# A nanobody against a peptidylprolyl isomerase

The target was a peptidylprolyl isomerase from the FCB group of bacteria, possibly one domain of a larger protein. Its binding site was a helical face near the N-terminus, together with a neighbouring helix and adjoining loops.

Target: MRAAHIVVDNEALAEVLLTKAKAGADFSLLARTHSKDPSGSDGGDLGPFKPGDLIPAFEQLVQSLAPGDVGGALKTPRGFHVIKRIY

Starting nanobody: EVQLVESGGGLVQPGGSLRLSCAASGGTSSINVRGWFRQAPGKEREFVAAIDIDDGTAAYADSVKGRFTISADNSKNTAYLQMNSLKPEDTAVYYCAKIDTGKPGDWGQGTLVTVSS

A model of the two together, with the target as the first chain:
């Protein structure tokens, strides 16, 4: 599997970004603009991962998405995540 | 520093309506998103609704979709939460936040909404 994410500290911002992304906004641009995670400068791309590489809630959400779909907001200790499944 | 003033709370019967206002003063940030949160006694604060004031993109919690509408008057730096078809479970203190990049919002004192017959 492969996914990208946007991480922010505020749930309201995450929900607005999720809505924009589901409406077709450029996910990579949203990540570069808003994400506090280091991956944000790379469009939020986490690269390929296998089951067990990431926290279970994140992987379960990605598995529930079709490729190209966006989900969230997922709360973790790092903040609120807007997640796009790449494949 | 941005100051936020919530108003419009009160006591209303089930099925009634209220409009909350969130006026900001003091300045502007590069992110122009307003959010409403609420906290009922004995419960965690929960997200209600948010709007990007610049383009009007709005997001809602599932529990309020179809009943609450968030809007904005950018010329007055004010967001509004129209709450229709109110239920007893909507009883809470409602808090407004202006969203800064990457920060959890500080909460003001809020405005109390009580829905009771």
């Amino acid at each position: 599997m492969r996914a990208a994410h946007i991480v922010v500290d505020n749930e309201a911002l995450a929900e607005v970004l999720l809505t924009k992304a589901k409406a077709g906004a450029d996910f990579s641009l949203l990540a570069r603009t808003h994400s506090k995670d280091p991956s944000g400068s790379d469009g939020g791309d986490l690269g390929p991962f296998k089951p067990g590489d990431l926290i279970p809630a994140f992987e379960q959400l990605v598995q529930s998405l079709a490729p190209g779909d966006v989900g969230g907001a997922l709360k973790t200790p790092r903040g609120f995540h807007v997640i796009k499944r790449i494949y | 520093e941005v100051q936020l003033v919530e108003s419009g709370g009160g006591l209303v019967q089930p099925g009634g309506s209220l409009r909350l206002s969130c006026a900001a003063s003091g300045g502007t940030s590069s992110i122009n998103v307003r959010g409403w949160f609420r906290q009922a006694p004995g419960k965690e604060r929960e997200f209600v609704a948010a709007i990007d004031i610049d383009d009007g993109t709005a997001a809602y919690a599932d529990s309020v979709k179809g009943r609450f509408t968030i809007s904005a008057d950018n010329s007055k730096n004010t967001a509004y939460l129209q709450m229709n078809s109110l239920k007893p479970e909507d009883t809470a203190v409602y808090y407004c936040a202006k969203i800064d990049t990457g920060k959890p919002g500080d909460w003001g004192q809020g405005t109390l909404v009580t829905v009771s017959s």

Numbering is sequential along each chain and follows no antibody scheme. All structures and binding outcomes were computer predictions, and none was measured.

At the start, the binder's framework residues Phe37 and Phe47 lay against target Ala12, with Phe47 also reaching Glu11 and Glu15. CDR2 ran along the same helix to Lys20, while CDR3 met the end around Asn10. Each candidate was made from the current lead, initially the starting nanobody, and compared with it.

## CDR2 and CDR3 along the helix

The first candidate was A50F+T57S+I99K+G102H. In CDR2, Ala50 had rested on target Ala12, and Thr57 on Val16, Thr19 and Lys20. In CDR3, Ile99 had covered target Asn10, Ala12 and Leu13, and Gly102 had grazed Asp9. All told, the variant was predicted to bind far more weakly. It had no reliable pose, so bulk at 50 and charge at 99 remained only suspects.

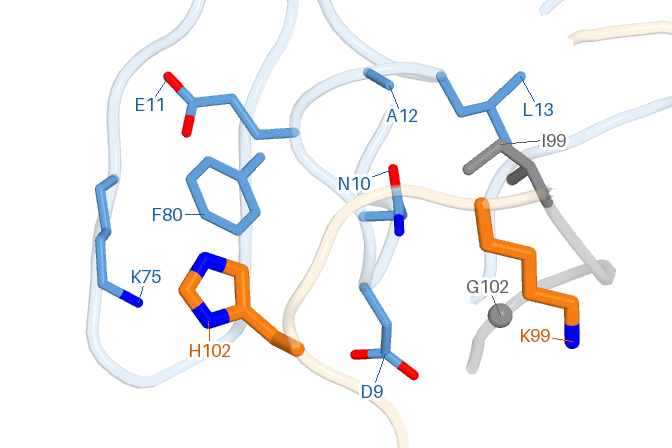
I99K and G102H overlaid on the earlier pose near target Asp9 to Leu13, with old side chains gray, new ones orange and target residues blue. In every panel, a dashed line is a polar contact in that particular model; the text follows the consensus of the predictions, so the two can differ.

D55P replaced a CDR2 aspartate that formed a salt bridge with target Lys20. With this substitution, predicted affinity fell sharply. The complex could not be modelled with confidence. Proline removed the charge and may also have distorted the loop.

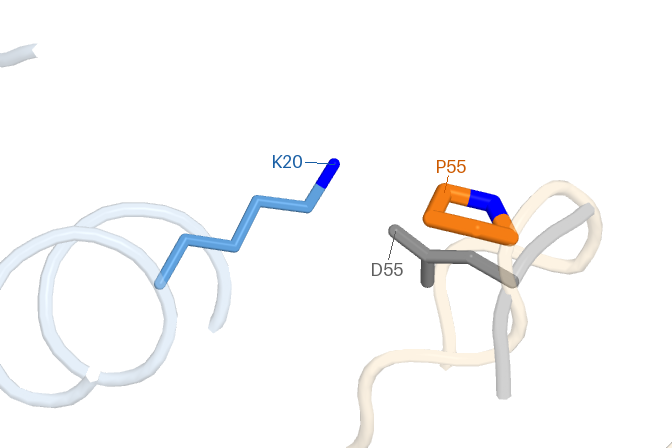
D55P beside target Lys20.

I51V shortened a CDR2 residue that only brushed target Val16. Given I51V, the variant was expected to roughly equal the current lead in binding. Valine kept the faint contact, suggesting that the missing methyl group had done little. Ile51 stayed.

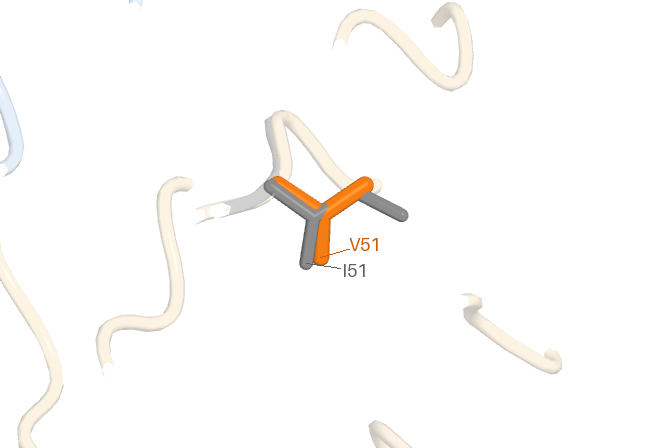
Close-up of I51V.

T101R altered a CDR3 threonine at the fringe of target His34. Carrying it, the modelled complex appeared about as stable as the current lead's. The arginine found no lasting partner, and the substitution was set aside.

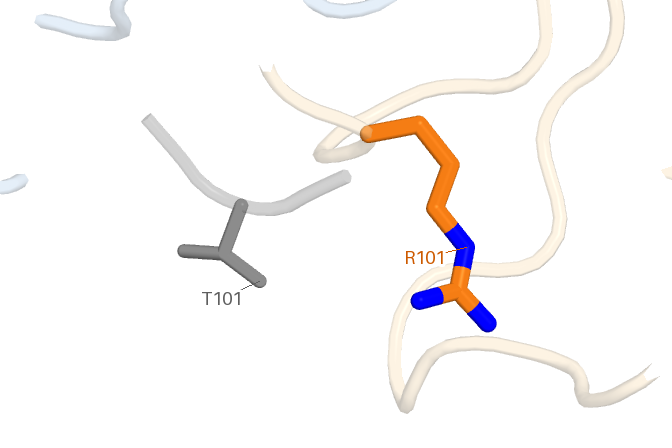
T101R, with the old binder overlaid on the new pose.

P104H changed a CDR3 proline that had no consistent target contact. Introduced into the binder, it left predicted affinity essentially conserved. Histidine lay against target Asn10 and hydrogen-bonded to it, but these contacts brought no evident gain, and Pro104 stayed.

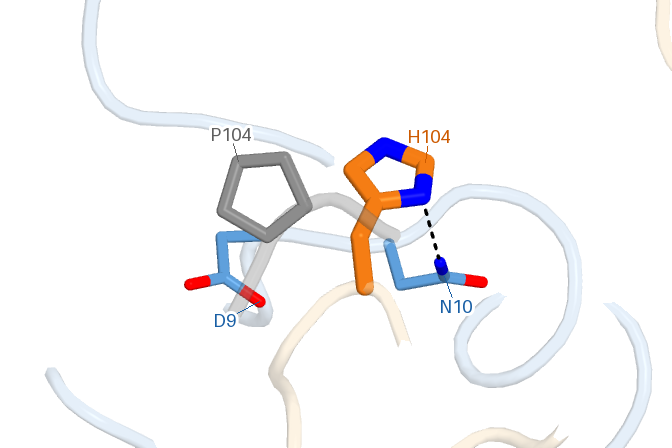
P104H near target Asp9 and Asn10.

V33T+I51F+D52E+G105L spanned all three CDRs. Val33 had grazed target Leu13 and Val16, Ile51 had grazed Val16, and Gly105 Asn10. Asp52 had packed against target Lys20 and formed a salt bridge with it. The variant was predicted to bind worse. Glu52 kept the bridge and reached Val16, and Leu105 settled on Asn10, while Thr33 only skimmed Val16 and Phe51 lost contact. Keeping the charge pair was apparently not enough, though no single substitution could be blamed.

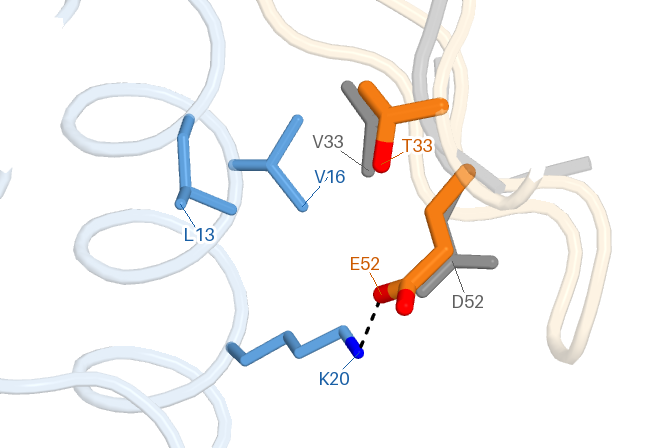
D52E and V33T with target Leu13, Val16 and Lys20.

A50W put tryptophan where the binder's alanine had met target Ala12. Overall, the computed binding was much weaker. No dependable pose emerged. Two facing alanines let backbones approach closely, and an indole probably could not fit between them.

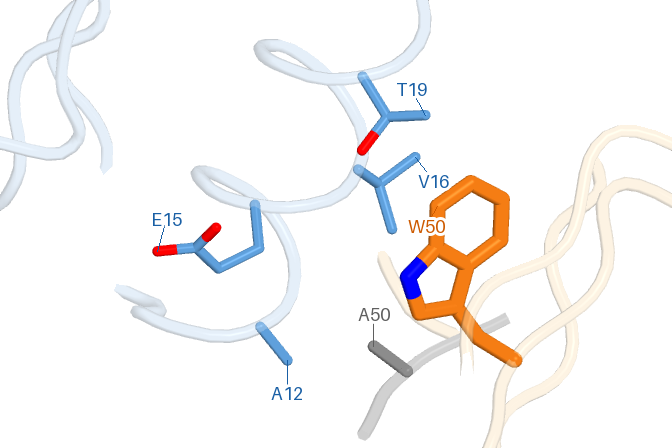
A50W with target Ala12, Glu15, Val16 and Thr19.

## The loops around the central contact

I31T+I99P+T101S+G102R combined one CDR1 substitution with three in CDR3. Ile31 had lightly touched target Leu13 and His34, Ile99 had covered Asn10, Ala12 and Leu13, and Thr101 and Gly102 had brushed His34 and Asp9, respectively. Predicted affinity rose, and this candidate became the current lead.

Thr31 now packed against target Leu13, and the binder's unchanged Val33 against Val16. Pro99 held Asn10 and Leu13, Ser101 grazed Lys36, and Arg102 had no stable partner. Closer seating of CDR1 and a stiffer CDR3 were plausible explanations, but the four effects could not be separated.

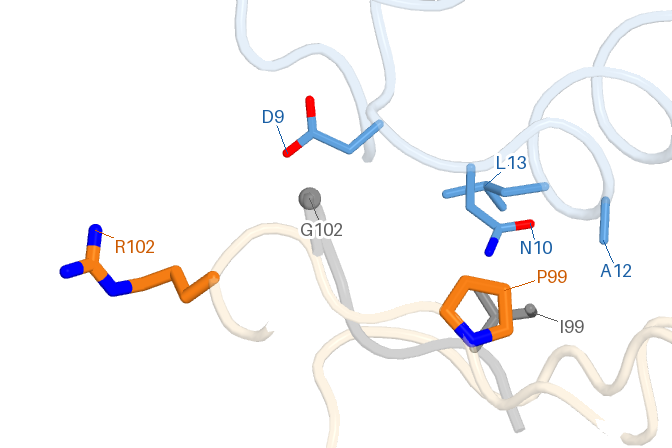
I99P and G102R with target Asp9, Asn10, Ala12 and Leu13.

D55T exchanged the aspartate paired with target Lys20 for a neutral residue. The variant was expected to fall short of the current lead in binding. Threonine scarcely reached the lysine. Binder Thr31 lost Leu13 and Phe47 lost Glu11 and Ala12, although Val33, Pro99 and Arg102 gained contacts with target Ala12, Asn10 and Asp9, respectively. Together with D55P, this suggested that the salt bridge helped position the binder.

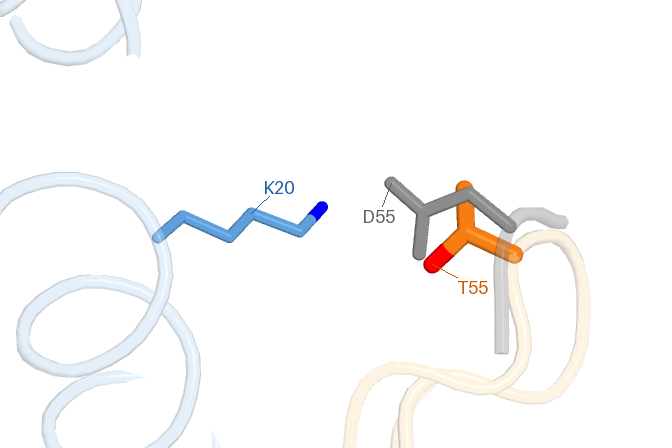
D55T beside target Lys20.

T57R replaced the CDR2 threonine then lying against target Thr19 and Lys20. The modelled complex appeared less stable. Arginine kept contact with Lys20 but lost Thr19, and its positive charge probably sat poorly beside the lysine.

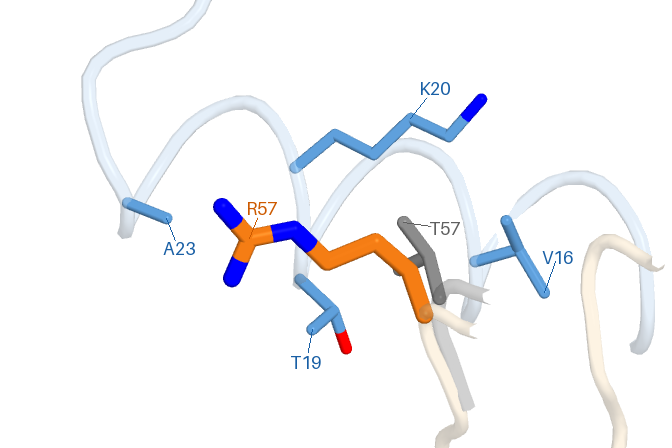
T57R with target Val16, Thr19, Lys20 and Ala23.

R34M changed a CDR1 arginine with no sustained target contact. Predicted affinity improved, and Met34 was carried forward. Methionine made no steady contact either, so the interface did not explain the gain. This position usually points into an antibody domain's core, where a hydrophobic residue may have supported CDR1 better.

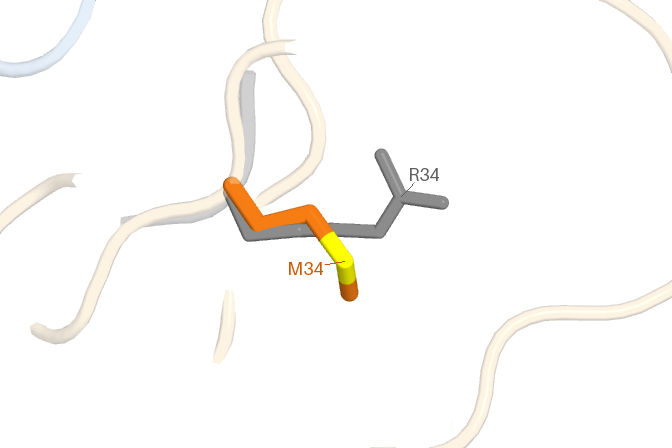
Close-up of R34M.

In A50K+T57L+A97I+P99L, the replaced residues had touched target Ala12 (Ala50), Thr19, Lys20 and Val16 (Thr57), Asn10 faintly (Ala97), and Asn10 and Leu13 (Pro99). The variant was predicted to bind far worse. It gave no credible pose. Crowding at 50 would be consistent with A50W, but the other three substitutions could have contributed.

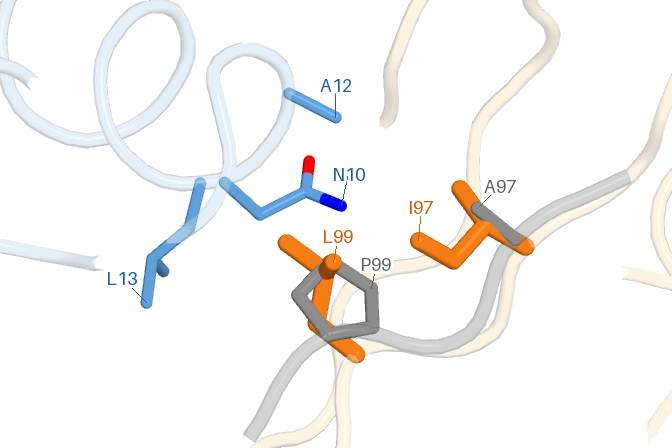
P99L and A97I overlaid on the earlier pose near target Asn10, Ala12 and Leu13.

G105A added a methyl group to a CDR3 glycine that by then had no regular target contact. On balance, the variant was computed to bind more strongly, and it became the current lead. Alanine only brushed target Asn10, so reduced loop flexibility may have mattered more than direct packing.

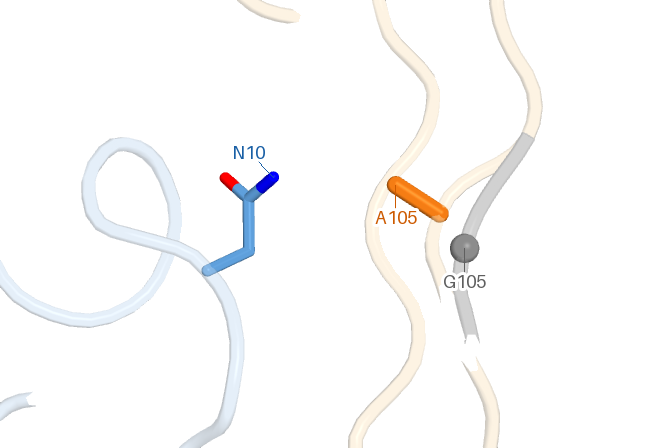
G105A beside target Asn10.

## The Lys20 and His34 edges and the surface between

D52Q+P99E+S101H+R102A altered both sides of the interface. In the current lead, Asp52 paired with target Lys20 and Pro99 lay on Asn10 and Leu13. Ser101 packed against and hydrogen-bonded to target His34, while Arg102 hydrogen-bonded to the backbone of Thr33, His34 and Ser35. Predicted affinity dropped steeply.

Gln52 offered Lys20 a hydrogen bond in place of the salt bridge, and Glu99 made a backbone hydrogen bond to Asn10 but lost the packing. His101 and Ala102 held nothing steadily, and binder Val33 shifted from Val16 to Ala12. Weakening both edges at once probably explained the loss.

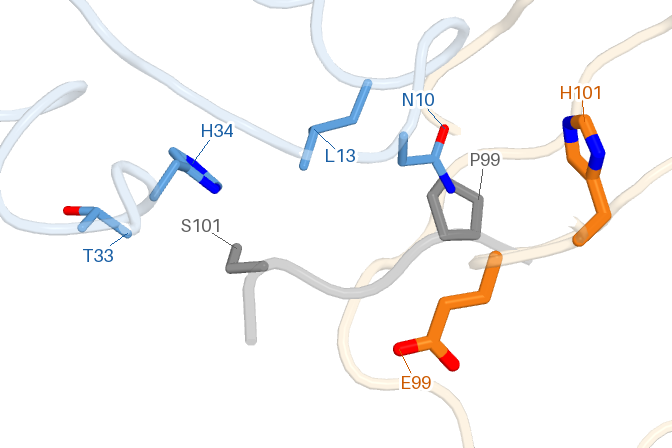
P99E and S101H with target Asn10, Leu13, Thr33 and His34.

A50T+D52N+D100F+S101G replaced the binder's partners for target Ala12, Lys20 and His34, along with Asp100, which had skimmed Leu13. The variant was expected to fall far short of the current lead in binding. Its pose was too uncertain to interpret, though it necessarily lacked the charge at 52 and the hydroxyl at 101.

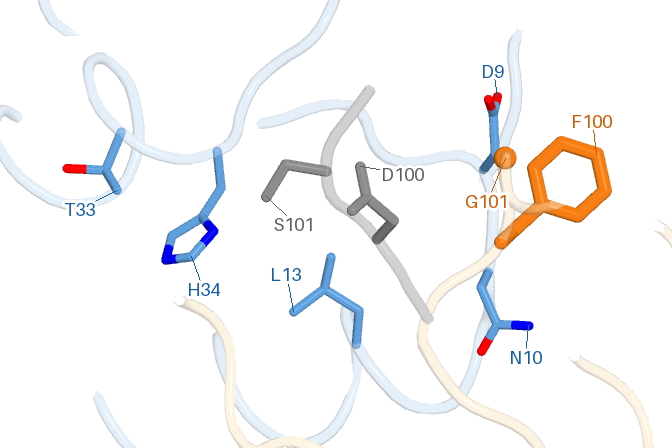
D100F and S101G overlaid on the earlier pose near target Asp9, Asn10, Leu13, Thr33 and His34.

A50P placed a proline at the binder's contact with target Ala12. The modelled complex appeared much less stable. Proline touched both Ala12 and Val16, but binder Phe37 lost Glu11 and Phe47 lost Ala12. Even this modest ring may have displaced the helix or strained the binder's strand.

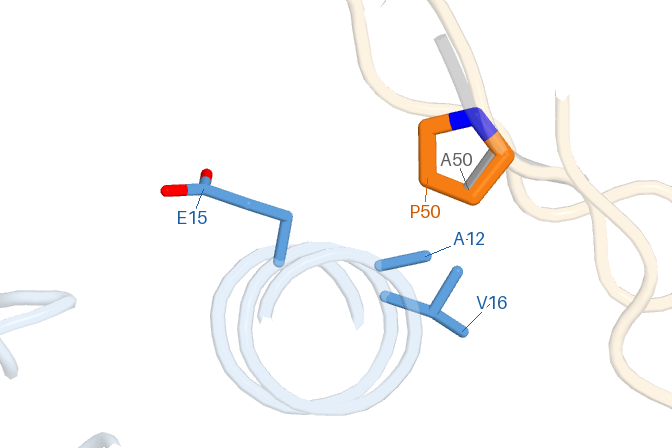
A50P with target Ala12, Glu15 and Val16.

V33W enlarged the CDR1 valine that sat on target Leu13 and Val16. Predicted affinity was severely compromised. Tryptophan kept both contacts and added Leu17, Lys20 and His34, but binder Thr31 lost Leu13, Phe37 lost Glu11, and Ser101 lost its hydrogen bond to His34. The ring seemed to gain surface at the expense of the surrounding fit.

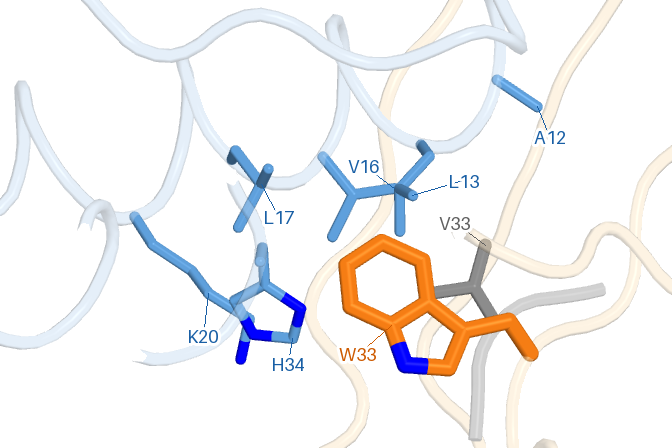
V33W with target Ala12, Leu13, Val16, Leu17, Lys20 and His34.

## The assembled interface

The best design carried I31T+R34M+I99P+T101S+G102R+G105A. It was predicted to bind far better than the starting nanobody, with a confidently modelled interface.

Final nanobody: EVQLVESGGGLVQPGGSLRLSCAASGGTSSTNVMGWFRQAPGKEREFVAAIDIDDGTAAYADSVKGRFTISADNSKNTAYLQMNSLKPEDTAVYYCAKPDSRKPADWGQGTLVTVSS

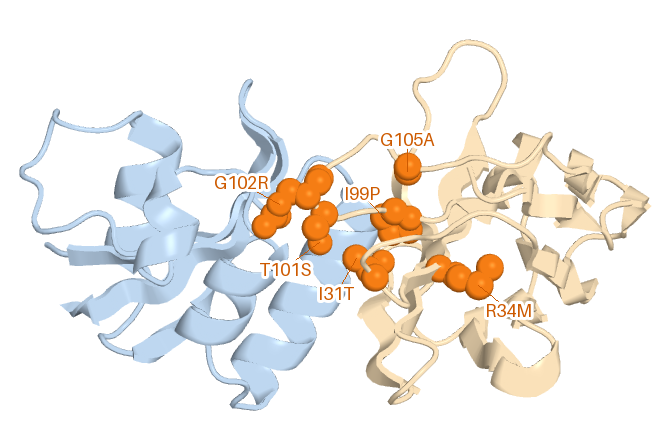
The final complex, with the target pale blue, the binder pale orange and side chains that differ from the start shown as orange spheres.

The predictions favored a close fit around target Ala12, with alanine at binder position 50 and Phe37 and Phe47 alongside, although those aromatics were never varied. Compact residues suited the rest of the helix: binder Thr31, Val33 and Pro99 around Leu13 and Val16, Thr57 at Thr19, and the untested Ala59 at Glu15.

At target Lys20, the favored partners were two aspartates, with firmer evidence for binder Asp55 than for Asp52, which was never changed alone. At target Thr33 to Ser35, the best model used hydrogen bonds from binder Ser101 and Arg102, whose individual contributions were not isolated. Methionine at 34 and alanine at 105 each helped, apparently indirectly.

The predictions argued against anything larger than alanine at binder position 50, a bulky aromatic at 33, loss of the acid at 55, and arginine at 57. They favored preserving the fit across the whole site over adding contacts from one large side chain.